Side-chain replacements in a nanobody directed at a DUF1318 protein

The target was a DUF1318 domain-containing protein from Enterobacterales. Its site in the modelled complex was mainly helical, with adjoining strand and loop residues, and the binder was a nanobody (VHH) of 122 residues.

Target sequence: MKKRVLWLMAIGGLFSSMAMALTLDEAKTQGRLGETLSGYVAPVKQDAQTLELVSRINNGRSEQYQQVAQANHITIDQVARMAGQKLVARAQPGEYVRGINGQWLKK

Starting nanobody sequence: QVQLQESGGGLVQPGGSLRLSCAASGFSLSSYTMYWVRQAPGEGREWVSVIQRVGGETYYADSVKGRFTIARDNVKNTLYLLMDSLKSDDTAVYYCAALVIRPGTMEYSRHWGQGTQVTVSS

This is the structural model for those sequences.
């Protein structure tokens, strides 16, 4: 059963946390996370907000990559790496990317 | 019925080691991003470590980096926190949690265990 969970501490606090959740584009612009050649984002800043966003983005991508992999009879890793090459190449100036050496590069 | 049960806490001297376990039932740990979180007396909950569902990457809070190790045993369906070089500041109730993300939304919830007490005292 799918259920929306509401924080009961303070209405403003709960909604503020959800309403202030960063979008992927905002987090990239702020340097909080970046694209990797694996096809998944990774945190540049390892605070709770960034880590939760990383998990949400990557879960969604994993579902998309799985659908593409199934449709094309290839592995999810192959799809993810193909996407990663494009996402890293398309990163905007000032955004972080991580290559095969595991080190962050600010474009 | 989904459950998380922590164990392995106890009293330990500074510099000591402990291994916490978090046994999952009713679901597979590998299907979720998993957290260790702690709460010291009079404090809010502080994240300690995470192992991401996708890619299995691990991350640690600065306060524990280099001393704690998160690990997952898919055969036993158990999450571990290996704690070395314990300090009095590590005294807390430790919880494991699964991050449950509603597909296609920004909504999420965490499914928590009951916690296990770790006390570091000389």
């Amino acid at each position: 059963m799918k259920k929306r969970v509401l924080w009961l501490m303070a209405i403003g606090g709960l909604f503020s946390s959800m309403a202030m959740a960063l979008t992927l584009d905002e987090a990239k612009t702020q340097g909080r996370l970046g694209e990797t050649l694996s096809g998944y984002v990774a945190p540049v800043k390892q605070d709770a907000q960034t880590l939760e966003l990383v998990s949400r983005i990557n879960n969604g991508r994993s579902e998309q990559y799985q659908q593409v992999a199934q449709a094309n009879h290839i592995t999810i890793d192959q799809v993810a790496r193909m996407a990663g090459q494009k996402l890293v190449a398309r990163a905007q100036p000032g955004e972080y990317v991580r290559g095969i050496n595991g080190q962050w590069l600010k474009k | 019925q989904v459950q998380l049960q922590e164990s392995g806490g106890g009293l330990v001297q500074p510099g000591g080691s402990l291994r916490l376990s978090c046994a999952a039932s009713g679901f597979s740990l590998s299907s979720y991003t998993m957290y260790w979180v702690r709460q010291a007396p009079g404090e809010g909950r502080e994240w300690v470590s995470v192992i991401q569902r996708v890619g299995g990457e691990t991350y640690y809070a600065d306060s524990v980096k280099g001393r704690f190790t998160i690990a997952r045993d898919n055969v036993k369906n158990t999450l571990y926190l290996l704690m070395d070089s314990l300090k009095s500041d590590d005294t807390a109730v430790y919880y494991c949690a699964a991050l449950v993300i509603r597909p296609g939304t920004m909504e999420y919830s965490r499914h928590w265990g009951q916690g296990t007490q770790v006390t570091v005292s000389s």

Residues are numbered sequentially along each chain, without an antibody numbering scheme. All structures and binding effects described here were computed, and none was measured.

In the starting model, the nanobody lay along a helical stretch of the target. Framework residue W47 rested against target A48 and L51, while T33 in CDR1 and Q52 in CDR2 met target S55. Also in CDR2, R53 hydrogen-bonded to target N59, V54 lay against target Y40 and N58, E57 formed a salt bridge with target R98, and Y59 covered target P43, Q46 and L51. In CDR3, I101 contacted target R56 and N59, while Y108 and R110 engaged target E52. Each mutant was compared with the working design, the best design up to that point, which initially was the starting nanobody.

1. The binder replacements Y35S, Y59I and Y108W were together predicted to destabilize the complex. Y35 in CDR1 had only grazed target L51 and E52, whereas Y59 had rested on the target patch around P43, and Y108 had hydrogen-bonded to target E52. Isoleucine lacks a flat ring and tryptophan lacks the tyrosine hydroxyl, so either interaction may have suffered. The mutant could not be placed reliably on the target, which left its contacts unknown.

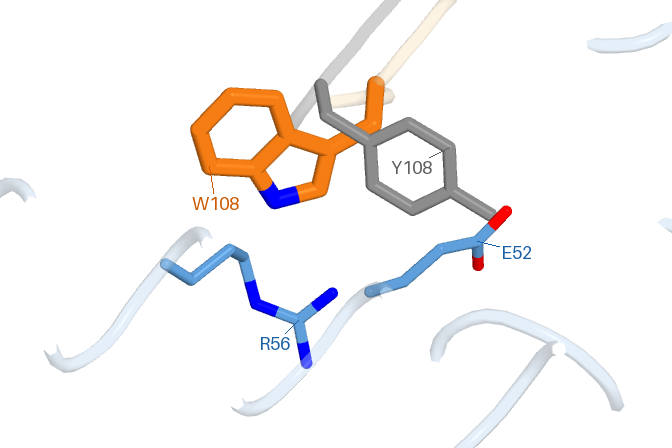
Y108W near target E52 and R56, with the mutant laid onto the earlier design's pose, the old side chain in gray, the new one in orange and target residues in blue. Each close-up shows one of several predicted models, with close polar atoms joined by dashes; a bond that most other predictions lack is treated as absent in the text.

2. Pairing T33R with Y59W was also predicted to destabilize the complex. Binder T33 had fitted against target S55 and hydrogen-bonded to it, while binder Y59 had lain over target P43, Q46 and L51. Both replacements added bulk where the partners already met, making crowding plausible, but no dependable pose emerged to confirm it.

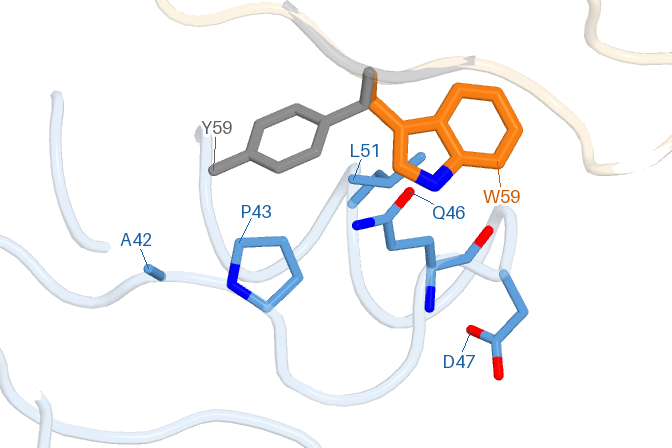
Y59W near target A42, P43, Q46, D47 and L51, with the mutant laid onto the earlier design's pose.

3. S109R in CDR3 left the predicted stability of the complex about the same and was not retained. The serine had brushed target V5, and the arginine found no lasting partner, although the pose shifted. This suggested that the position contributed little to the interface and had room for a long, charged side chain.

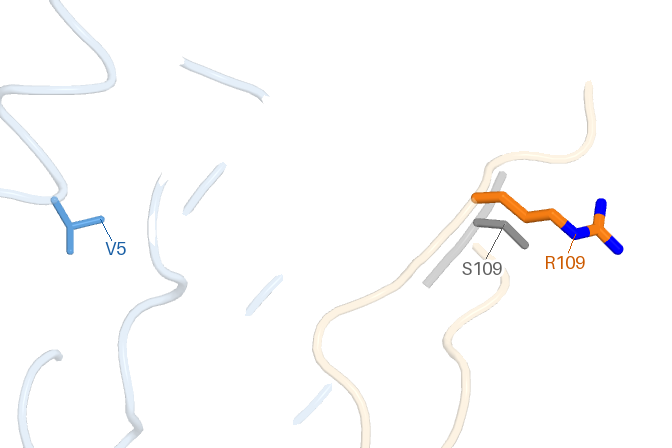
S109R shown with target V5.

4. The mutant carrying Y59W and I101R was predicted to form a less stable complex. Binder I101 had lain against target R56 and N59, so an arginine there might have brought positive charges together. The larger ring at binder position 59 might also have fitted poorly around target P43. Without a trustworthy pose, neither explanation could be preferred.

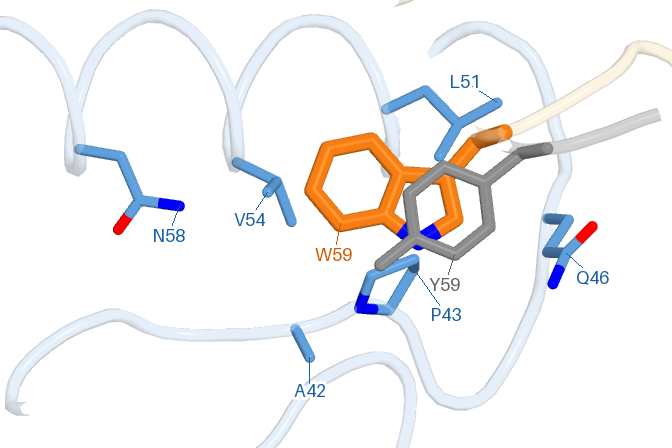
Y59W shown with target A42, P43, Q46, L51, V54 and N58.

5. Destabilization was predicted for the combination of Y59L, P103A and S109L. In CDR3, P103 and S109 had made only marginal contact with target E63 and V5, respectively, whereas Y59 in CDR2 had been well seated on target P43, Q46 and L51. Losing the aromatic ring was one possible cause, and loosening the loop by removing proline was another. The mutant's position on the target remained uncertain.

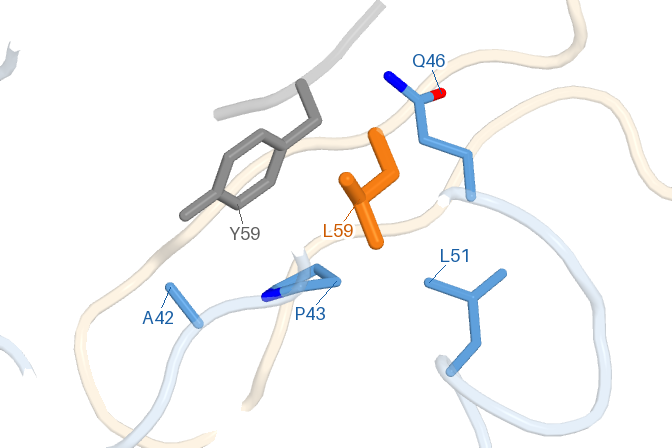
Y59L shown with target A42, P43, Q46 and L51.

6. R102Q, P103W and M106Y, all in CDR3, were predicted to destabilize the complex. R102 had lacked a steady partner, and P103 and M106 had only skimmed target E63 and R56, respectively. These sparse contacts did not explain the result, and no reliable new pose was obtained. The large aromatic groups or the loss of proline may have altered the loop's shape.

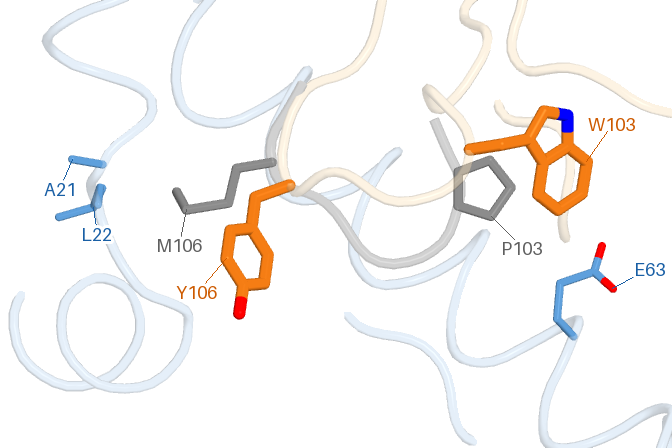
M106Y and P103W shown with target A21, L22 and E63.

7. With V50L, Y59R and R110P, the complex was again predicted to lose stability. Binder V50 had lightly touched target L51, which binder Y59 also covered, and binder R110 had formed a salt bridge with target E52. Arginine at position 59 would bring charge to a largely nonpolar patch, while proline would remove the salt bridge and constrain the backbone. These remained inferences, since the mutant had no well-defined pose.

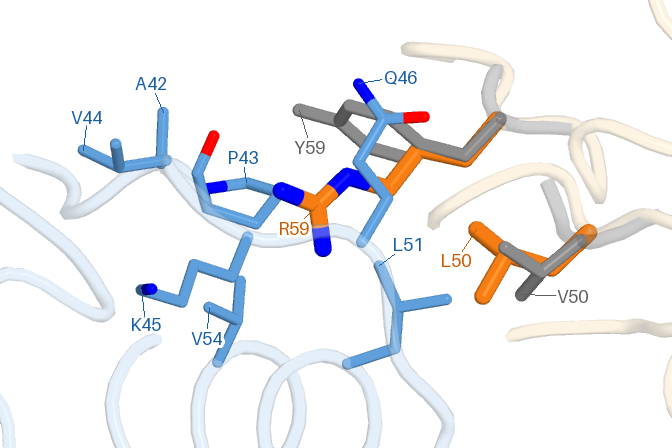
Y59R and V50L near target A42 through Q46, L51 and V54, with the mutant laid onto the earlier design's pose.

8. Q52H and R110W were jointly predicted to destabilize the complex. Binder Q52 had rested on target S55, and binder R110 had paired with the charge of target E52. Rigid rings may have suited these sites less well than the flexible originals, but the new contacts could not be established, and the loss could not be assigned to either replacement.

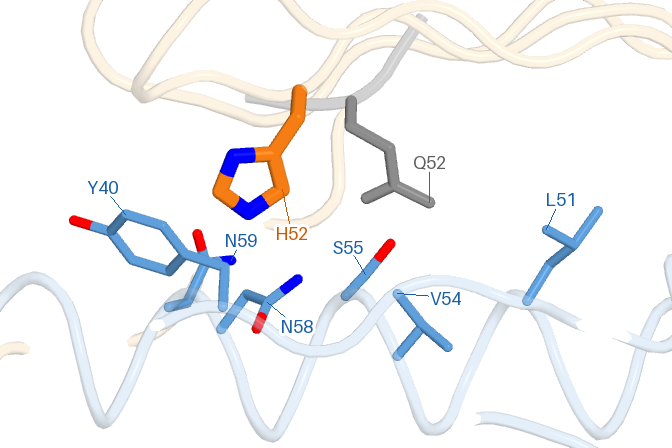
Q52H shown with target Y40, L51, V54, S55, N58 and N59.

9. The CDR2 replacements Q52T, R53F and Y59F lowered the predicted stability of the complex. Threonine shortened the side chain that had reached target S55, and phenylalanine could not reproduce the hydrogen bond from binder R53 to target N59. Y59F kept the ring that had covered target P43 but removed its hydroxyl. No convincing pose was available to distinguish among these possible costs.

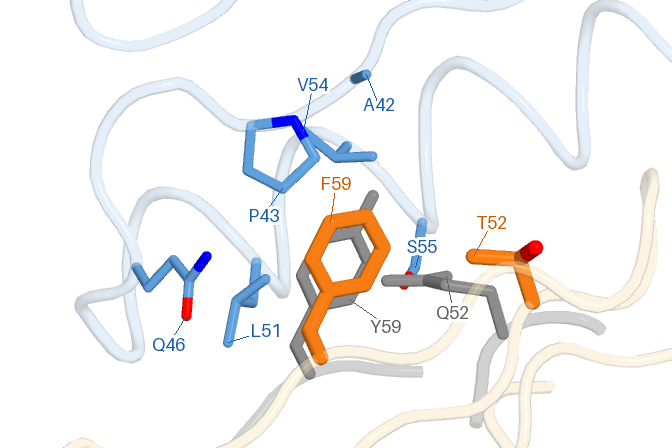
Y59F and Q52T shown with target A42, P43, Q46, L51, V54 and S55.

10. On its own, T33N was predicted to destabilize the complex. The binder's threonine had offered target S55 both a hydrogen bond and close packing, and the mutant could not be positioned with confidence. Because asparagine can also form hydrogen bonds, polarity alone seemed insufficient. The compact, branched shape of threonine probably mattered, a reading consistent with the earlier mutant containing T33R.

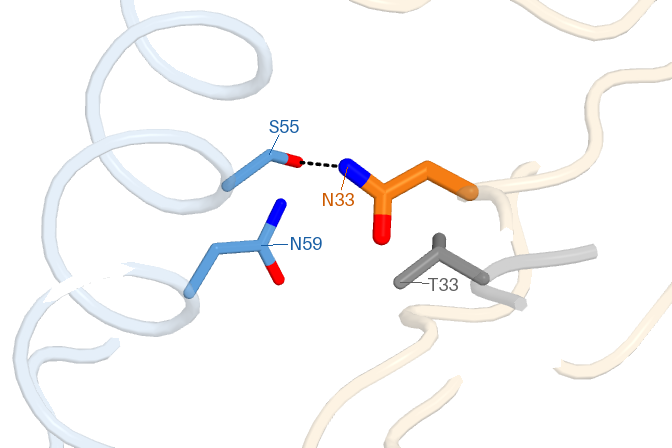
T33N shown with target S55 and N59.

11. E57H with Y108R was predicted neither to stabilize nor to destabilize the complex appreciably, so the starting nanobody remained the working design. Binder E57 had formed a salt bridge with target R98, whereas histidine made no steady contact. Binder Y108 had hydrogen-bonded to target E52, but in the shifted pose the arginine lay near the like charge of target R56. Binder Q52 also lost its packing against target S55. These apparently unfavorable changes did not account for the neutral outcome.

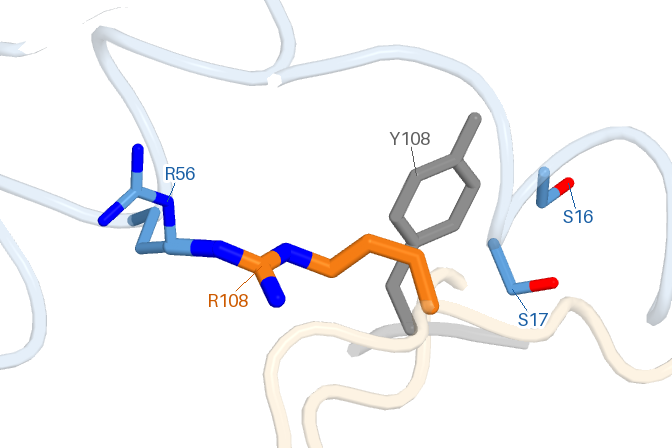
Y108R near target S16, S17 and R56, with the old binder laid onto the new pose.

12. The single replacement R110Y was predicted to stabilize the complex greatly, and this mutant became the working design. The arginine's salt bridge with target E52 gave way to a hydrogen bond from tyrosine to the same residue. The pose shifted, adding hydrogen bonds from binder R53 to target S62 and from the backbone of binder G104 to target E63. Tyrosine may have satisfied the carboxylate while letting the loops settle better along the helix. Proline and tryptophan, tried here earlier alongside other replacements, both lacked its hydroxyl.

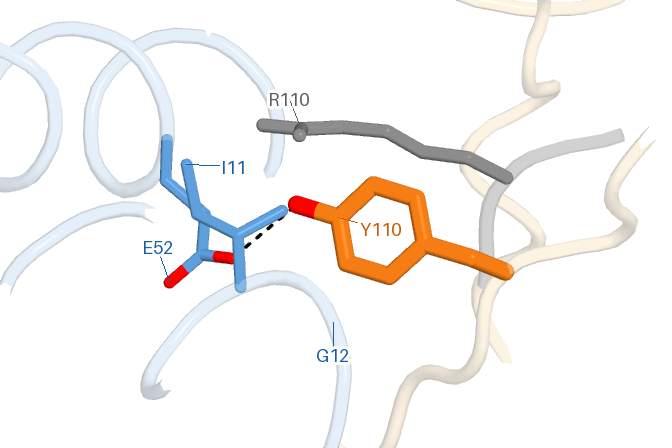
R110Y shown with target I11, G12 and E52.

13. Adding Q52M and Y108R was predicted to stabilize the complex further, and both were carried forward. In the working design, binder Q52 had hydrogen-bonded to target S55. Methionine instead lay against target L51 and V54, nonpolar residues suited to its flexible, hydrophobic chain. Binder Y108 had hydrogen-bonded to target E52 and leaned on both E52 and R56, whereas arginine lay along E52 and formed a salt bridge with it. As the pose moved, binder R53, V54 and L99 gained packing against target N59, S62 and E52, respectively. Binder W47 lost its contact with target A48, binder I101 its contact with target N59, and binder R53 its hydrogen bond to target S62. Neither replacement could be credited alone, although the different neighbors of binder R108 here and in mutant 11 suggested that its role depended on the surrounding sequence.

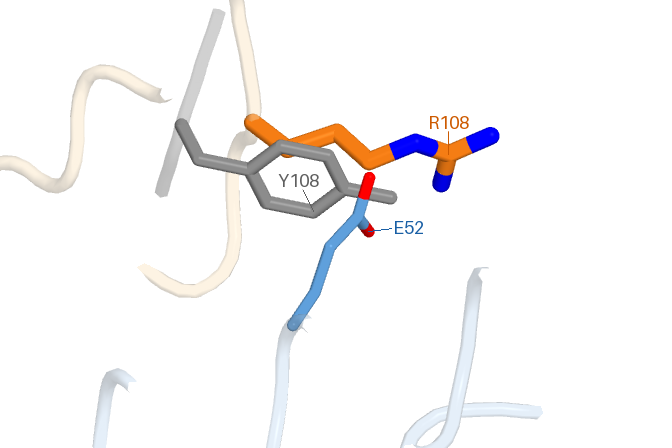
Y108R near target E52, with the old binder laid onto the new pose.

14. L99I in CDR3 was predicted to destabilize the complex, and leucine was kept. Leucine had rested against target E52, while isoleucine made no persistent contact. In the altered pose, binder M52 gained packing on target S55, but binder I101 lost its own, and binder V54 parted from target S62. Since the two side chains are isomers, branching closer to the backbone probably spoiled the fit.

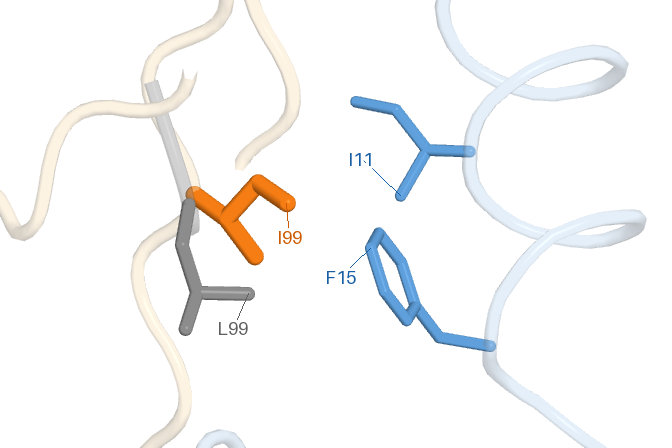
L99I near target I11 and F15, with the old binder laid onto the new pose.

15. Together, G55L, E107S and S109Y were predicted to stabilize the complex, and all entered the working design. Binder G55 in CDR2 had made no steady contact, whereas leucine lay against target Y40, although binder V54 lost its packing on target S62. In CDR3, position 107 only grazed target R56 before and after, and position 109 remained without a regular partner. Nonpolar contact with the aromatic target residue was the most visible explanation, but no mutant tested G55L separately.

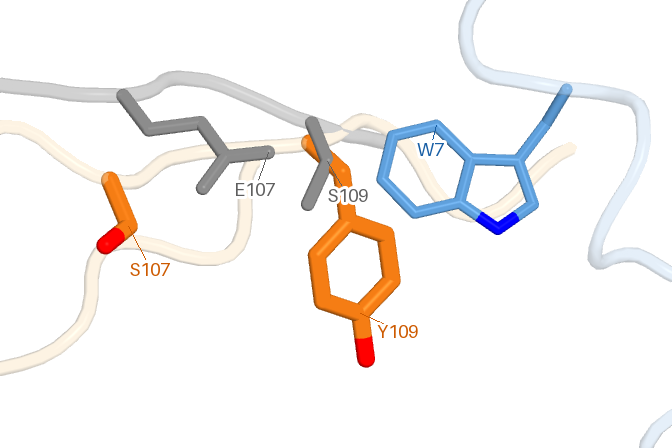
E107S and S109Y shown with target W7, with the old binder laid onto the new pose.

16. Predicted stability was essentially unchanged by S107Y, which was not adopted. The binder's serine had lightly touched target R56, and tyrosine found no consistent partner. Elsewhere, binder R108 gained a hydrogen bond to the backbone of target S16, while binder T33 lost its packing against target S55. These changes may have offset one another.

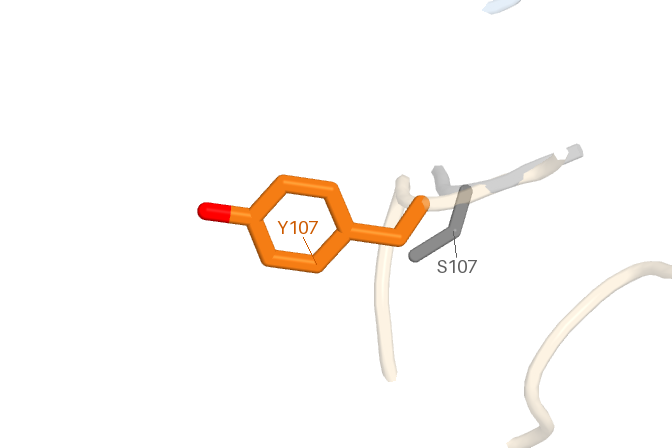
S107Y, with no target residue close enough to be drawn.

The best design overall was mutant 15, which carried Q52M, G55L, E107S, Y108R, S109Y and R110Y. It was predicted to form a far more stable complex than the starting nanobody, and its interface was modelled with confidence.

Final nanobody sequence: QVQLQESGGGLVQPGGSLRLSCAASGFSLSSYTMYWVRQAPGEGREWVSVIMRVLGETYYADSVKGRFTIARDNVKNTLYLLMDSLKSDDTAVYYCAALVIRPGTMSRYYHWGQGTQVTVSS

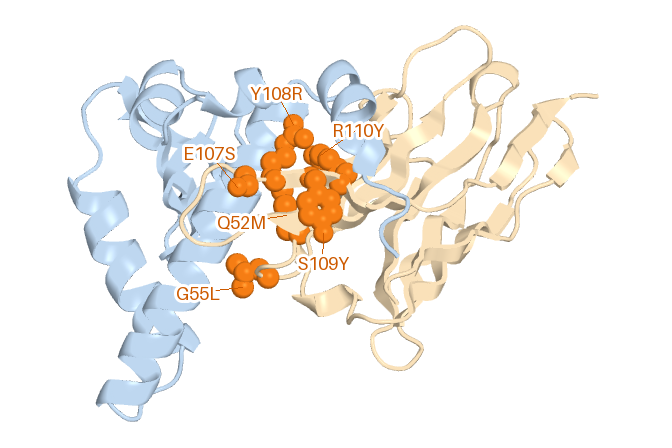
The whole final complex, with the target in pale blue, the binder in pale orange and the side chains that differ from the start as orange spheres.

Taken together, the predictions favored a binder that surrounded target E52 with complementary side chains from CDR3: a hydrogen-bonding tyrosine at 110, a positively charged arginine at 108 and a closely fitting leucine at 99. Of these, tyrosine at 110 gave the clearest predicted gain in isolation. Further along the helix, the models favored a small hydroxyl-bearing threonine at binder position 33 against target S55. Binder I101 supported this region by covering target S55 and R56, the backbone of binder T105 hydrogen-bonded to target R56, and binder R53 and M106 rested on target N59 and A21, respectively.

On the more nonpolar part of the site, the predictions favored hydrophobic and aromatic side chains. Binder W47, V50, M52 and Y59 gathered around target L51, with Y59 extending to target P43 and Q46, while binder V54 and L55 met target Y40. The acidic binder E57 paired with target R98, although one mutant lost that salt bridge without a net predicted cost.

The predictions argued most directly against asparagine at binder position 33 and isoleucine at 99, both seemingly conservative replacements. They also disfavored every mutant that replaced binder Y59 or P103, and those with proline or tryptophan at 110, though these always carried other changes too. Binder positions 107 and 109 appeared more tolerant and offered little direct contact with the target.